Reshaping a minibinder against a Kwoniella DUF6699 protein

The surface this binder covers is a largely hydrophobic helical face, bordered by an exposed strand edge and a few charged side chains. It belongs to a DUF6699 domain-containing protein from Kwoniella, and the sequence used may be just one domain.

Target sequence: MIKERFQPATSPKVEELHLLHATTGWSIRIANRLGVNITDVLTGIFDFFASPLYVDELGKMHPREQQYFEKRAQGFHDAFKGFRKSDALLGMTYFDGIKYDPDLVMRQVNYVATNVMVLSLAKC

Starting binder, 63 residues: MKEIIVNFFRIEDVSLPDGELEERDEKFELESEEGYIIVVEVVGYYRNKETDTIFYVFKLRLA

Co-folded model of the target and the binder:
């Protein structure tokens, strides 16, 4: 199993994979010139959501989401760390799969490609 | 925690695998480019014997 984490994530291999998170409208780009593998996918997702949430992204969120984000940051007394993209997930911080869903992708971004897939997240 | 499936797909022939989940109880660590140590739990996998493809089920909590 551990050795399989370097298996290609797709067949055929792709050098670039895009994961669309429909709830937030965010897209994650994962690239590997030798072919995107399972490690690239898992670490790419983790790093994306651990990265900073910028002020302009916060102001664009629905007020309920913004209120949740502000409550989380203050309620845990973590004021010096700032906000992460995972904070905008409203507690849906568990990886729940990747699937090819061209109908959803077409509705969301008016484009379909076989290397554009949908990321699902869930609560614990 | 909710179980999560990470799949290995044919790009032009994407479908759910047939068969039963072969359960595992393993964990491994990944080091990300940003320096995080990520704990990944392997729940199991599905194998499509006709195409020799494997679909993994992982548990992963984001930051």
């Amino acid at each position: 199993m551990i050795k399989e984490r370097f298996q290609p994530a797709t067949s055929p291999k792709v050098e670039e994979l895009h994961l669309l998170h429909a709830t937030t409208g965010w897209s994650i780009r994962i690239a590997n010139r030798l072919g995107v593998n399972i490690t690239d996918v898992l670490t790419g997702i983790f790093d994306f959501f651990a990265s900073p949430l910028y002020v302009d992204e916060l102001g664009k969120m629905h007020p309920r989401e913004q209120q949740y984000f502000e409550k989380r940051a203050q309620g845990f007394h973590d004021a010096f760390k700032g906000f992460r993209k995972s904070d905008a997930l409203l507690g849906m911080t568990y990886f729940d799969g990747i699937k090819y869903d061209p109908d959803l992708v077409m509705r969301q971004v008016n484009y379909v490609a076989t290397n554009v897939m949908v990321l699902s997240l869930a609560k614990c | 925690m909710k179980e999560i499936i990470v799949n290995f797909f044919r790009i032009e022939d994407v479908s759910l695998p047939d068969g039963e989940l072969e359960e595992r109880d393993e964990k491994f660590e990944l080091e990300s480019e940003e320096g995080y140590i990520i704990v990944v739990e392997v729940v199991g996998y599905y194998r499509n014997k006709e195409t020799d493809t494997i679909f993994y089920v992982f548990k992963l909590r984001l930051a």

At the start, binder strands lay Leu30, Tyr36, Ile38, Val40 and Phe58 across the target helix carrying Leu42, Thr43 and Phe46. In the binder's tail, Leu60 and Leu62 form backbone hydrogen bonds with target Phe95 and Thr93. Every structure here is computed, and each effect comes from comparing predicted interfaces, not from measurement. All replacements are in the binder, and each design is built on and compared with the best design so far.

The first design, Met1→Leu, scores level with the start and is set aside. Methionine at this loop tip has no steady partner, whereas leucine reaches target Pro12 and Thr114. Meanwhile binder Phe8 loses target Ala9, so the exchange of contacts may simply even out.

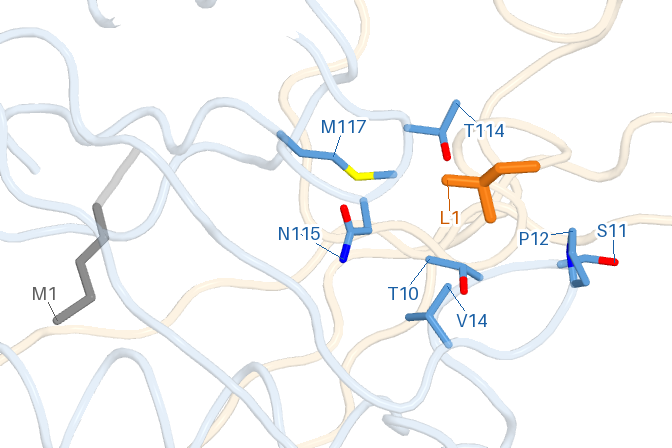
Met1→Leu near target Pro12 and Thr114, with the old binder laid onto the new pose; in close-ups the old side chain is gray, the new one orange and the target blue. Dashes in these pictures mark polar contacts in a single prediction; a bond that most other predictions lack is treated as absent in the text.

Glu33→Pro with Val42→Phe scores above the start. Strand residue Val42 has no steady target contact, but the longer phenylalanine reaches target Glu4. In the loop, Glu33 only grazes target Asp47, and proline grazes both that residue and Thr43 while removing a negative charge. Elsewhere, binder Arg24 gains a salt bridge with target Glu4, the Glu34 backbone bonds to target Asp47, and Leu62 meets target Ile45. Either replacement could be responsible, and both are carried forward.

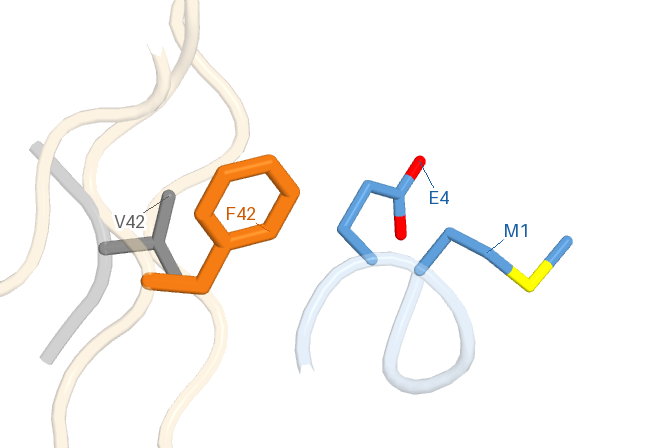
Val42→Phe with target Met1 and Glu4.

Combining Met1→Ile, Arg61→Tyr and Leu62→Val is expected to hurt badly. The complex can no longer be modelled reliably, so only the old contacts offer clues. Met1 touches target Thr114, Arg61 lies against and hydrogen-bonds to target Tyr94, and Leu62 nestles among target Ile45, Phe49, Thr93 and Leu121. Valine may be too short for that hollow, though the other replacements could also be at fault.

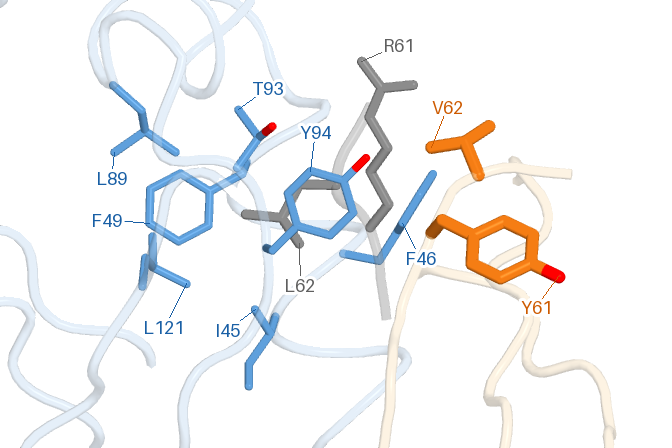
Leu62→Val and Arg61→Tyr laid onto the earlier pose, near target Ile45, Phe49, Tyr94 and Leu121.

Ser32→Thr makes no appreciable difference and is not kept. At this strand position, threonine preserves serine's contact with target Thr43 and hydrogen bond to target Asp47, and lies more closely against the aspartate. Binder Leu30, Ile38 and Leu60 each lose a contact, perhaps offsetting what the added methyl group offers.

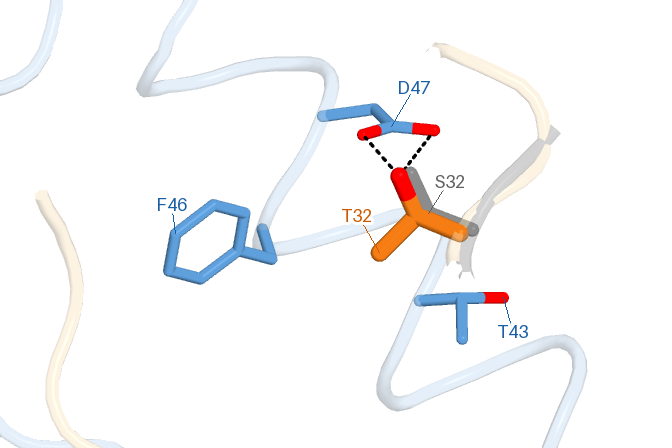
Ser32→Thr with target Thr43, Phe46 and Asp47.

With Val6→Pro, the design scores about the same as the best design so far, which stays in place. Valine in this loop rests against target Ile98 and Met117. Proline keeps both and adds target Lys99, suggesting that the site accepts another compact, nonpolar residue.

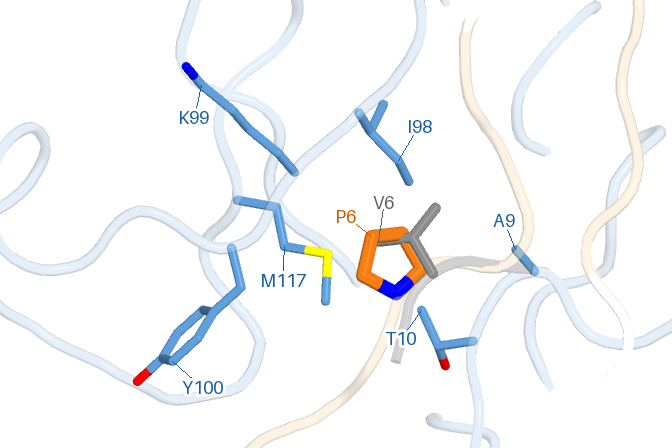
Val6→Pro with target Ile98, Lys99 and Met117.

Leu60→Ala scores far below the best design so far. Leucine touches target Leu42 and Phe95 while its backbone bonds to Phe95; with alanine, no dependable binding arrangement emerges. Alanine could in principle make the same backbone bond, so the likelier cause is the loss of hydrophobic bulk that steadies the tail.

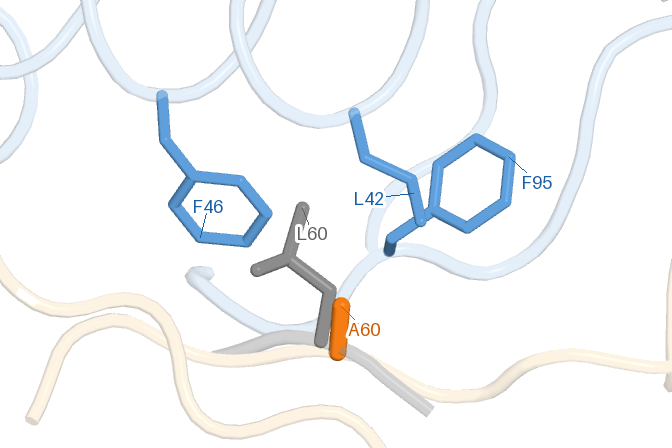
Leu60→Ala with target Leu42, Phe46 and Phe95.

Ile4→His together with Phe42→Lys is expected to hurt greatly, leaving the binder's placement uncertain. Loop residue Ile4 sits among target Thr10, Val14, Thr114, Asn115 and Met117, where a polar ring may fit less well. Lysine might seem a natural partner for target Glu4, but it gives up the flat face that Phe42 presents there. The two effects cannot be separated.

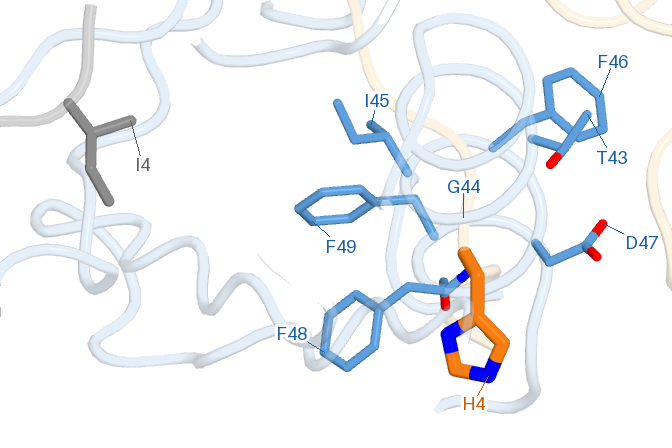
Ile4→His laid onto the earlier pose, with target residues Thr43 through Phe49 drawn.

The design with Ile5→Gly, Leu30→Phe and Val40→Phe scores far lower and yields no trustworthy complex. Ile5 shares a backbone hydrogen bond with target Ser11, which flexible glycine might hold less steadily. On the strands, Leu30 meets target Thr39, Leu42 and Thr43, and Val40 also meets that leucine. Two new aromatic rings could crowd this helix face, although neither is tested alone.

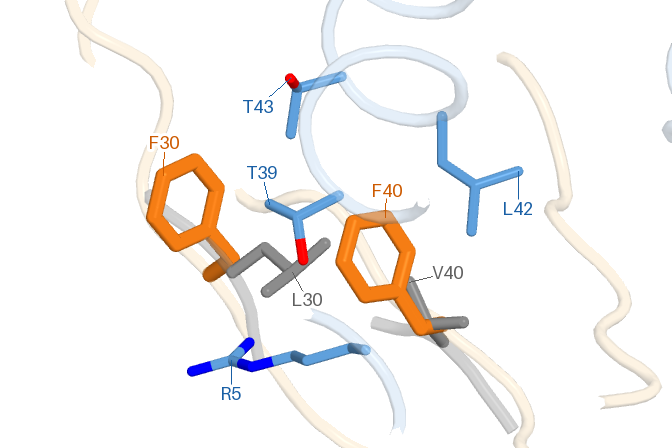
Leu30→Phe and Val40→Phe with target Arg5, Thr39, Leu42 and Thr43.

Arg10→His leaves the prediction essentially unchanged and is set aside. Arginine in this loop forms a salt bridge with target Asp96. Histidine stays in contact without the bridge, while binder Phe58 picks up target Glu4. The charge pair appears dispensable, as solvent-exposed salt bridges often are.

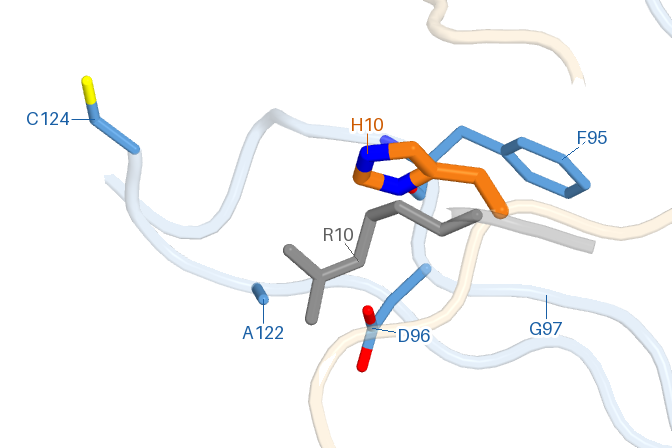
Arg10→His with target Asp96 and its neighbours Phe95 and Gly97.

Ser32→Val, Ile38→Leu and Leu62→Pro together are expected to hurt severely, and the model settles on no convincing arrangement. Valine lacks the hydroxyl that Ser32 offers target Asp47, and leucine changes the shape that Ile38 presents to target Thr43 and Phe46. Proline has no backbone hydrogen to donate and less reach than Leu62, so it could disturb both the pairing with target Thr93 and the fit beside Ile45 and Phe49. Any of these could contribute.

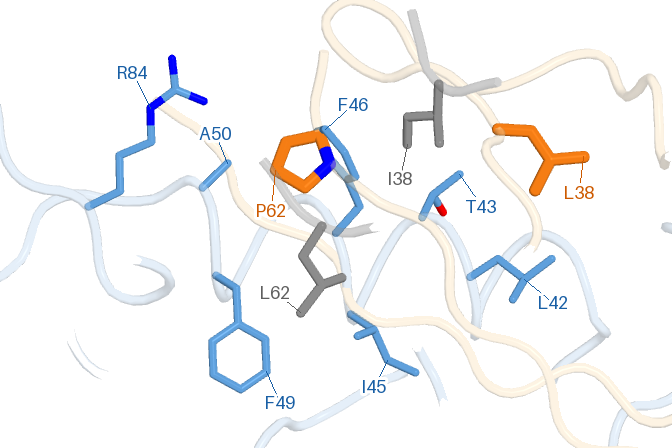
Leu62→Pro and Ile38→Leu laid onto the earlier pose, near target Thr43, Ile45, Phe46 and Phe49.

A design carrying Val6→Ala, Phe8→Leu and Ser32→Thr scores above the best design so far and takes its place. Alanine still touches target Ile98 and Met117. Leucine keeps the loop contacts of Phe8 with target Ile38, Val41, Phe95 and Ile98, and adds a backbone hydrogen bond with the last of these. Thr32 again bonds to target Asp47. Binder Phe58 gains target Glu4, while Leu30 and Leu60 lose target Leu42 and Phe95 side-chain contacts, respectively. Since Thr32 alone is neutral, the smaller loop residues may be letting the backbones approach, but neither is isolated.

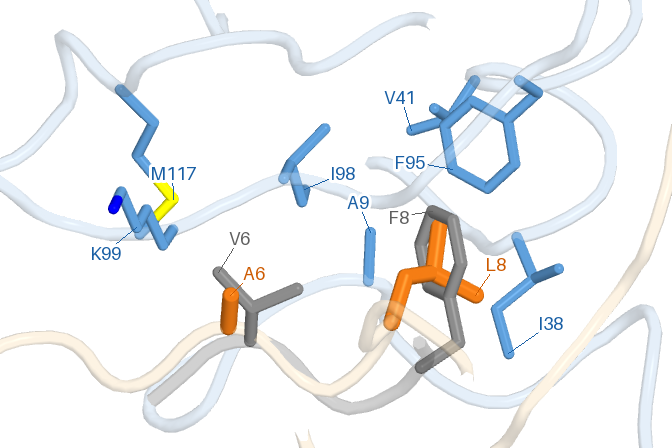
Phe8→Leu and Val6→Ala with target Ile38, Val41, Phe95, Ile98 and Met117.

Met1→Tyr paired with Tyr36→Leu is expected to hurt a great deal, with no reliable complex predicted. Met1 touches just target Thr114, whereas the strand residue Tyr36 spreads its ring over target Phe46 and Ala50. Losing that aromatic cover is a plausible cause, though a bulky ring at the binder's tip may also matter.

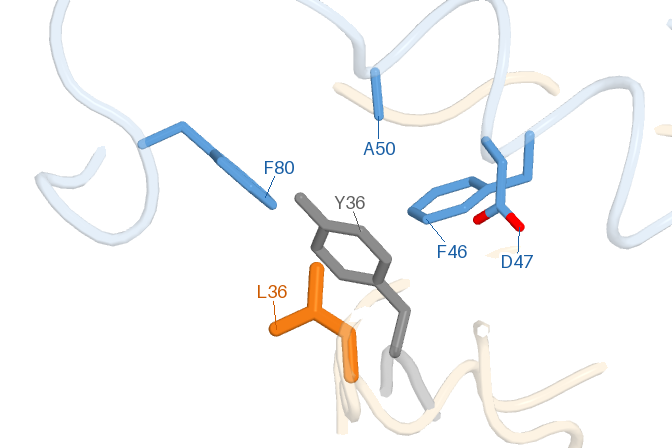
Tyr36→Leu with target Phe46, Asp47, Ala50 and Phe80.

Phe9→Pro is expected to help, and joins the best design so far. Both residues merely brush target Gly97 and Ile98, so direct contact does not explain the gain. Proline restricts the backbone and may hold this loop in a useful shape. Nearby, binder Ile4 gains target Tyr100, while Leu8 loses its side-chain contact with target Ile98 but keeps the backbone bond.

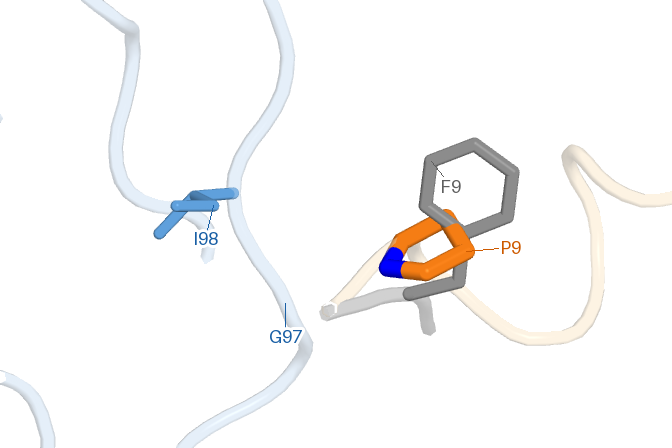
Phe9→Pro with target Gly97 and Ile98.

On its own, Leu60→Phe scores far below the best design so far, and the binder's position becomes uncertain. Leucine now lies against target Leu42 and Phe46, with its backbone still paired to target Phe95. Phenylalanine is also hydrophobic, so the difficulty may lie in accommodating its larger, flatter shape in this particular design.

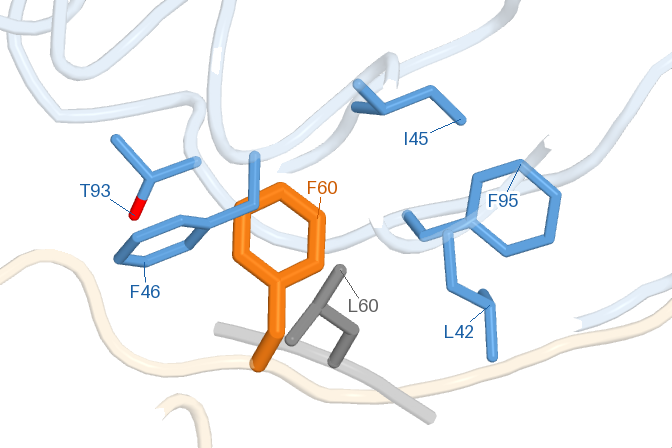
Leu60→Phe with target Leu42, Ile45, Phe46 and Phe95.

Glu34→Leu, Tyr45→Lys and Ala63→Pro together score on a par with the best design so far and are not kept. Leucine removes a negative charge beside target Asp47 while preserving the backbone bond to it. Binder strand position 45 has no steady partner either way. At the tail's end, alanine touches target Ala50 and bonds through its backbone to target Ser86; proline gives up that bond but touches target Phe46, Phe49, Ala50, Arg84 and Ser86. Binder Leu8 and Thr32 gain contacts too, yet the broader interface brings no predicted benefit.

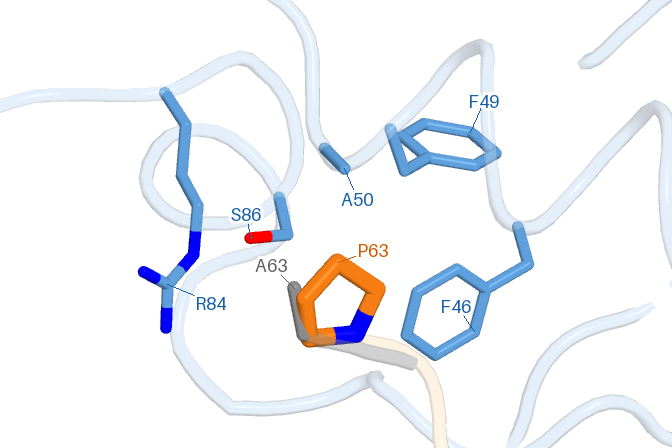
Ala63→Pro with target Phe46, Phe49, Ala50, Arg84 and Ser86.

Pairing Glu34→Leu with Leu60→Phe is expected neither to help nor to hurt, so the best design so far stands. Leu34 again removes the like charge near target Asp47. Phe60 keeps leucine's backbone bond and its contacts with target Leu42 and Phe46, adding target Ile45 and Phe95. Binder Leu30 and Thr32 each gain a contact, and Ile38 loses one. The ring can therefore fit, despite its result alone. Relief of repulsion by Leu34 might compensate for it, but the contacts do not establish why the two designs differ so much.

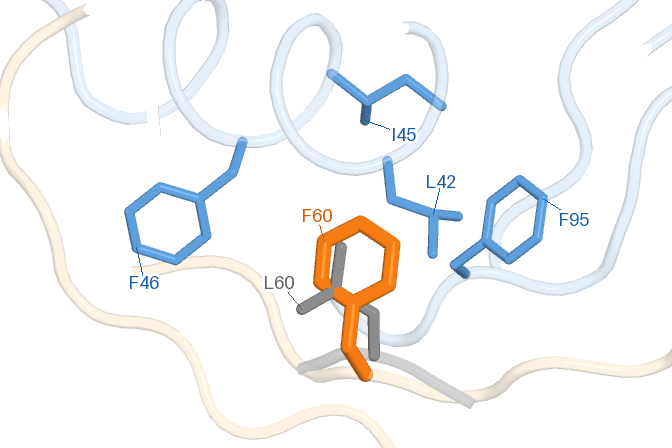
Leu60→Phe with target Leu42, Ile45, Phe46 and Phe95.

Leu30→Arg with Arg61→Met scores far lower, giving no credible model of the complex. Arginine puts a long, charged side chain where Leu30 fits against target Thr39 and Thr43. Methionine removes the flat, charged group of Arg61, which lies along target Tyr94. Either loss of fit could account for the result.

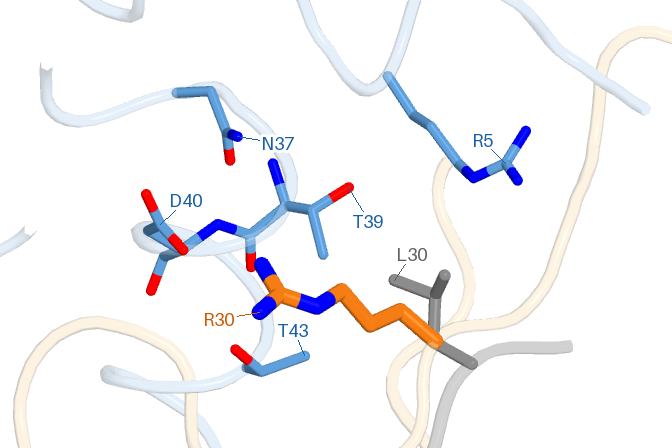
Leu30→Arg laid onto the earlier pose, near target Arg5, Thr39, Asp40 and Thr43.

Glu3→Asp, Asn7→His and Asp13→Glu in combination are expected to hurt sharply, and the binder cannot be placed with confidence. Glu3 only skims target Ser11 and Pro12, as Asp13 does target Lys99. Asn7, however, hydrogen-bonds to the backbone of target Pro8 and Thr10, pairs backbones with target Ala9 and bonds to target Ser11. Histidine may be unable to reproduce that network, making it the leading suspect, though it is not tested alone.

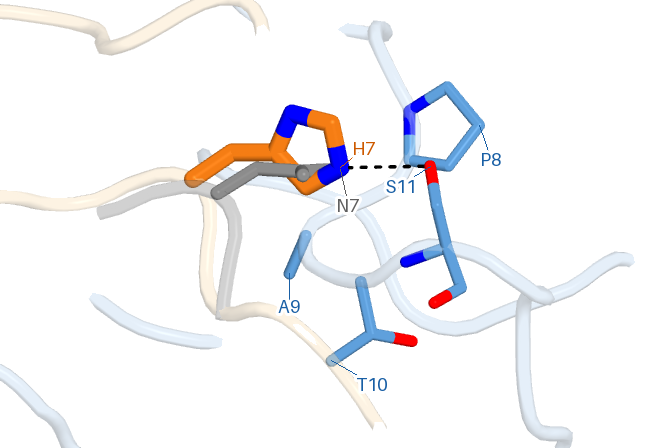
Asn7→His with target Pro8, Ala9, Thr10 and Ser11.

The best design overall carries Val6→Ala, Phe8→Leu, Phe9→Pro, Ser32→Thr, Glu33→Pro and Val42→Phe. It scores far above the start, and its interface is predicted with confidence.

Final binder: MKEIIANLPRIEDVSLPDGELEERDEKFELETPEGYIIVVEFVGYYRNKETDTIFYVFKLRLA

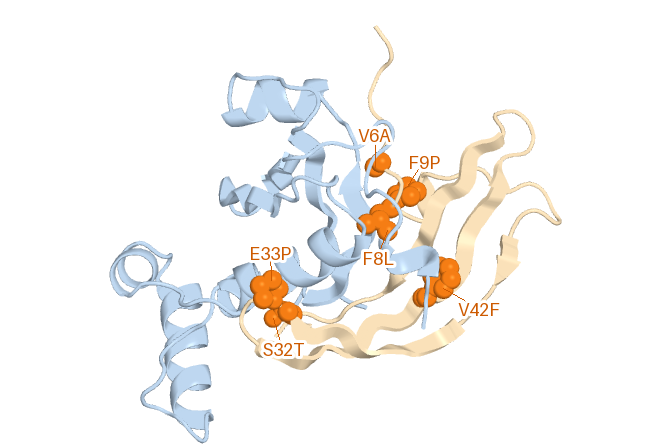
The whole final complex, with the target pale blue, the binder pale orange and the side chains that differ from the start as orange spheres.

Against this target, the predictions favor a hydrophobic strand face flanked by loops that pair with the target's backbone. Binder Leu30, Tyr36, Ile38 and Phe58 cover the helical surface from target Ile38 to Ala50, with serine or threonine at binder position 32 bonding to target Asp47. Binder Phe42 and Arg24 engage target Glu4. In the tail, leucines at 60 and 62 supply both hydrophobic bulk and backbone bonds, while Arg61 lies along target Tyr94. In the binder's opening loop, the favored pattern is isoleucine at 4, a compact nonpolar residue at 6, asparagine at 7, leucine at 8 and proline at 9.

The predictions argue most directly against shrinking Leu60 to alanine, and phenylalanine there is tolerated only alongside Leu34. With less certainty, because the replacements come in groups, they also disfavor shortening Leu62, removing the ring of Tyr36, putting bulk or charge at binder position 30, and disturbing Ile4 or Asn7. Extra contacts alone are not expected to strengthen binding; the favored designs preserve these hydrophobic fits and backbone pairings.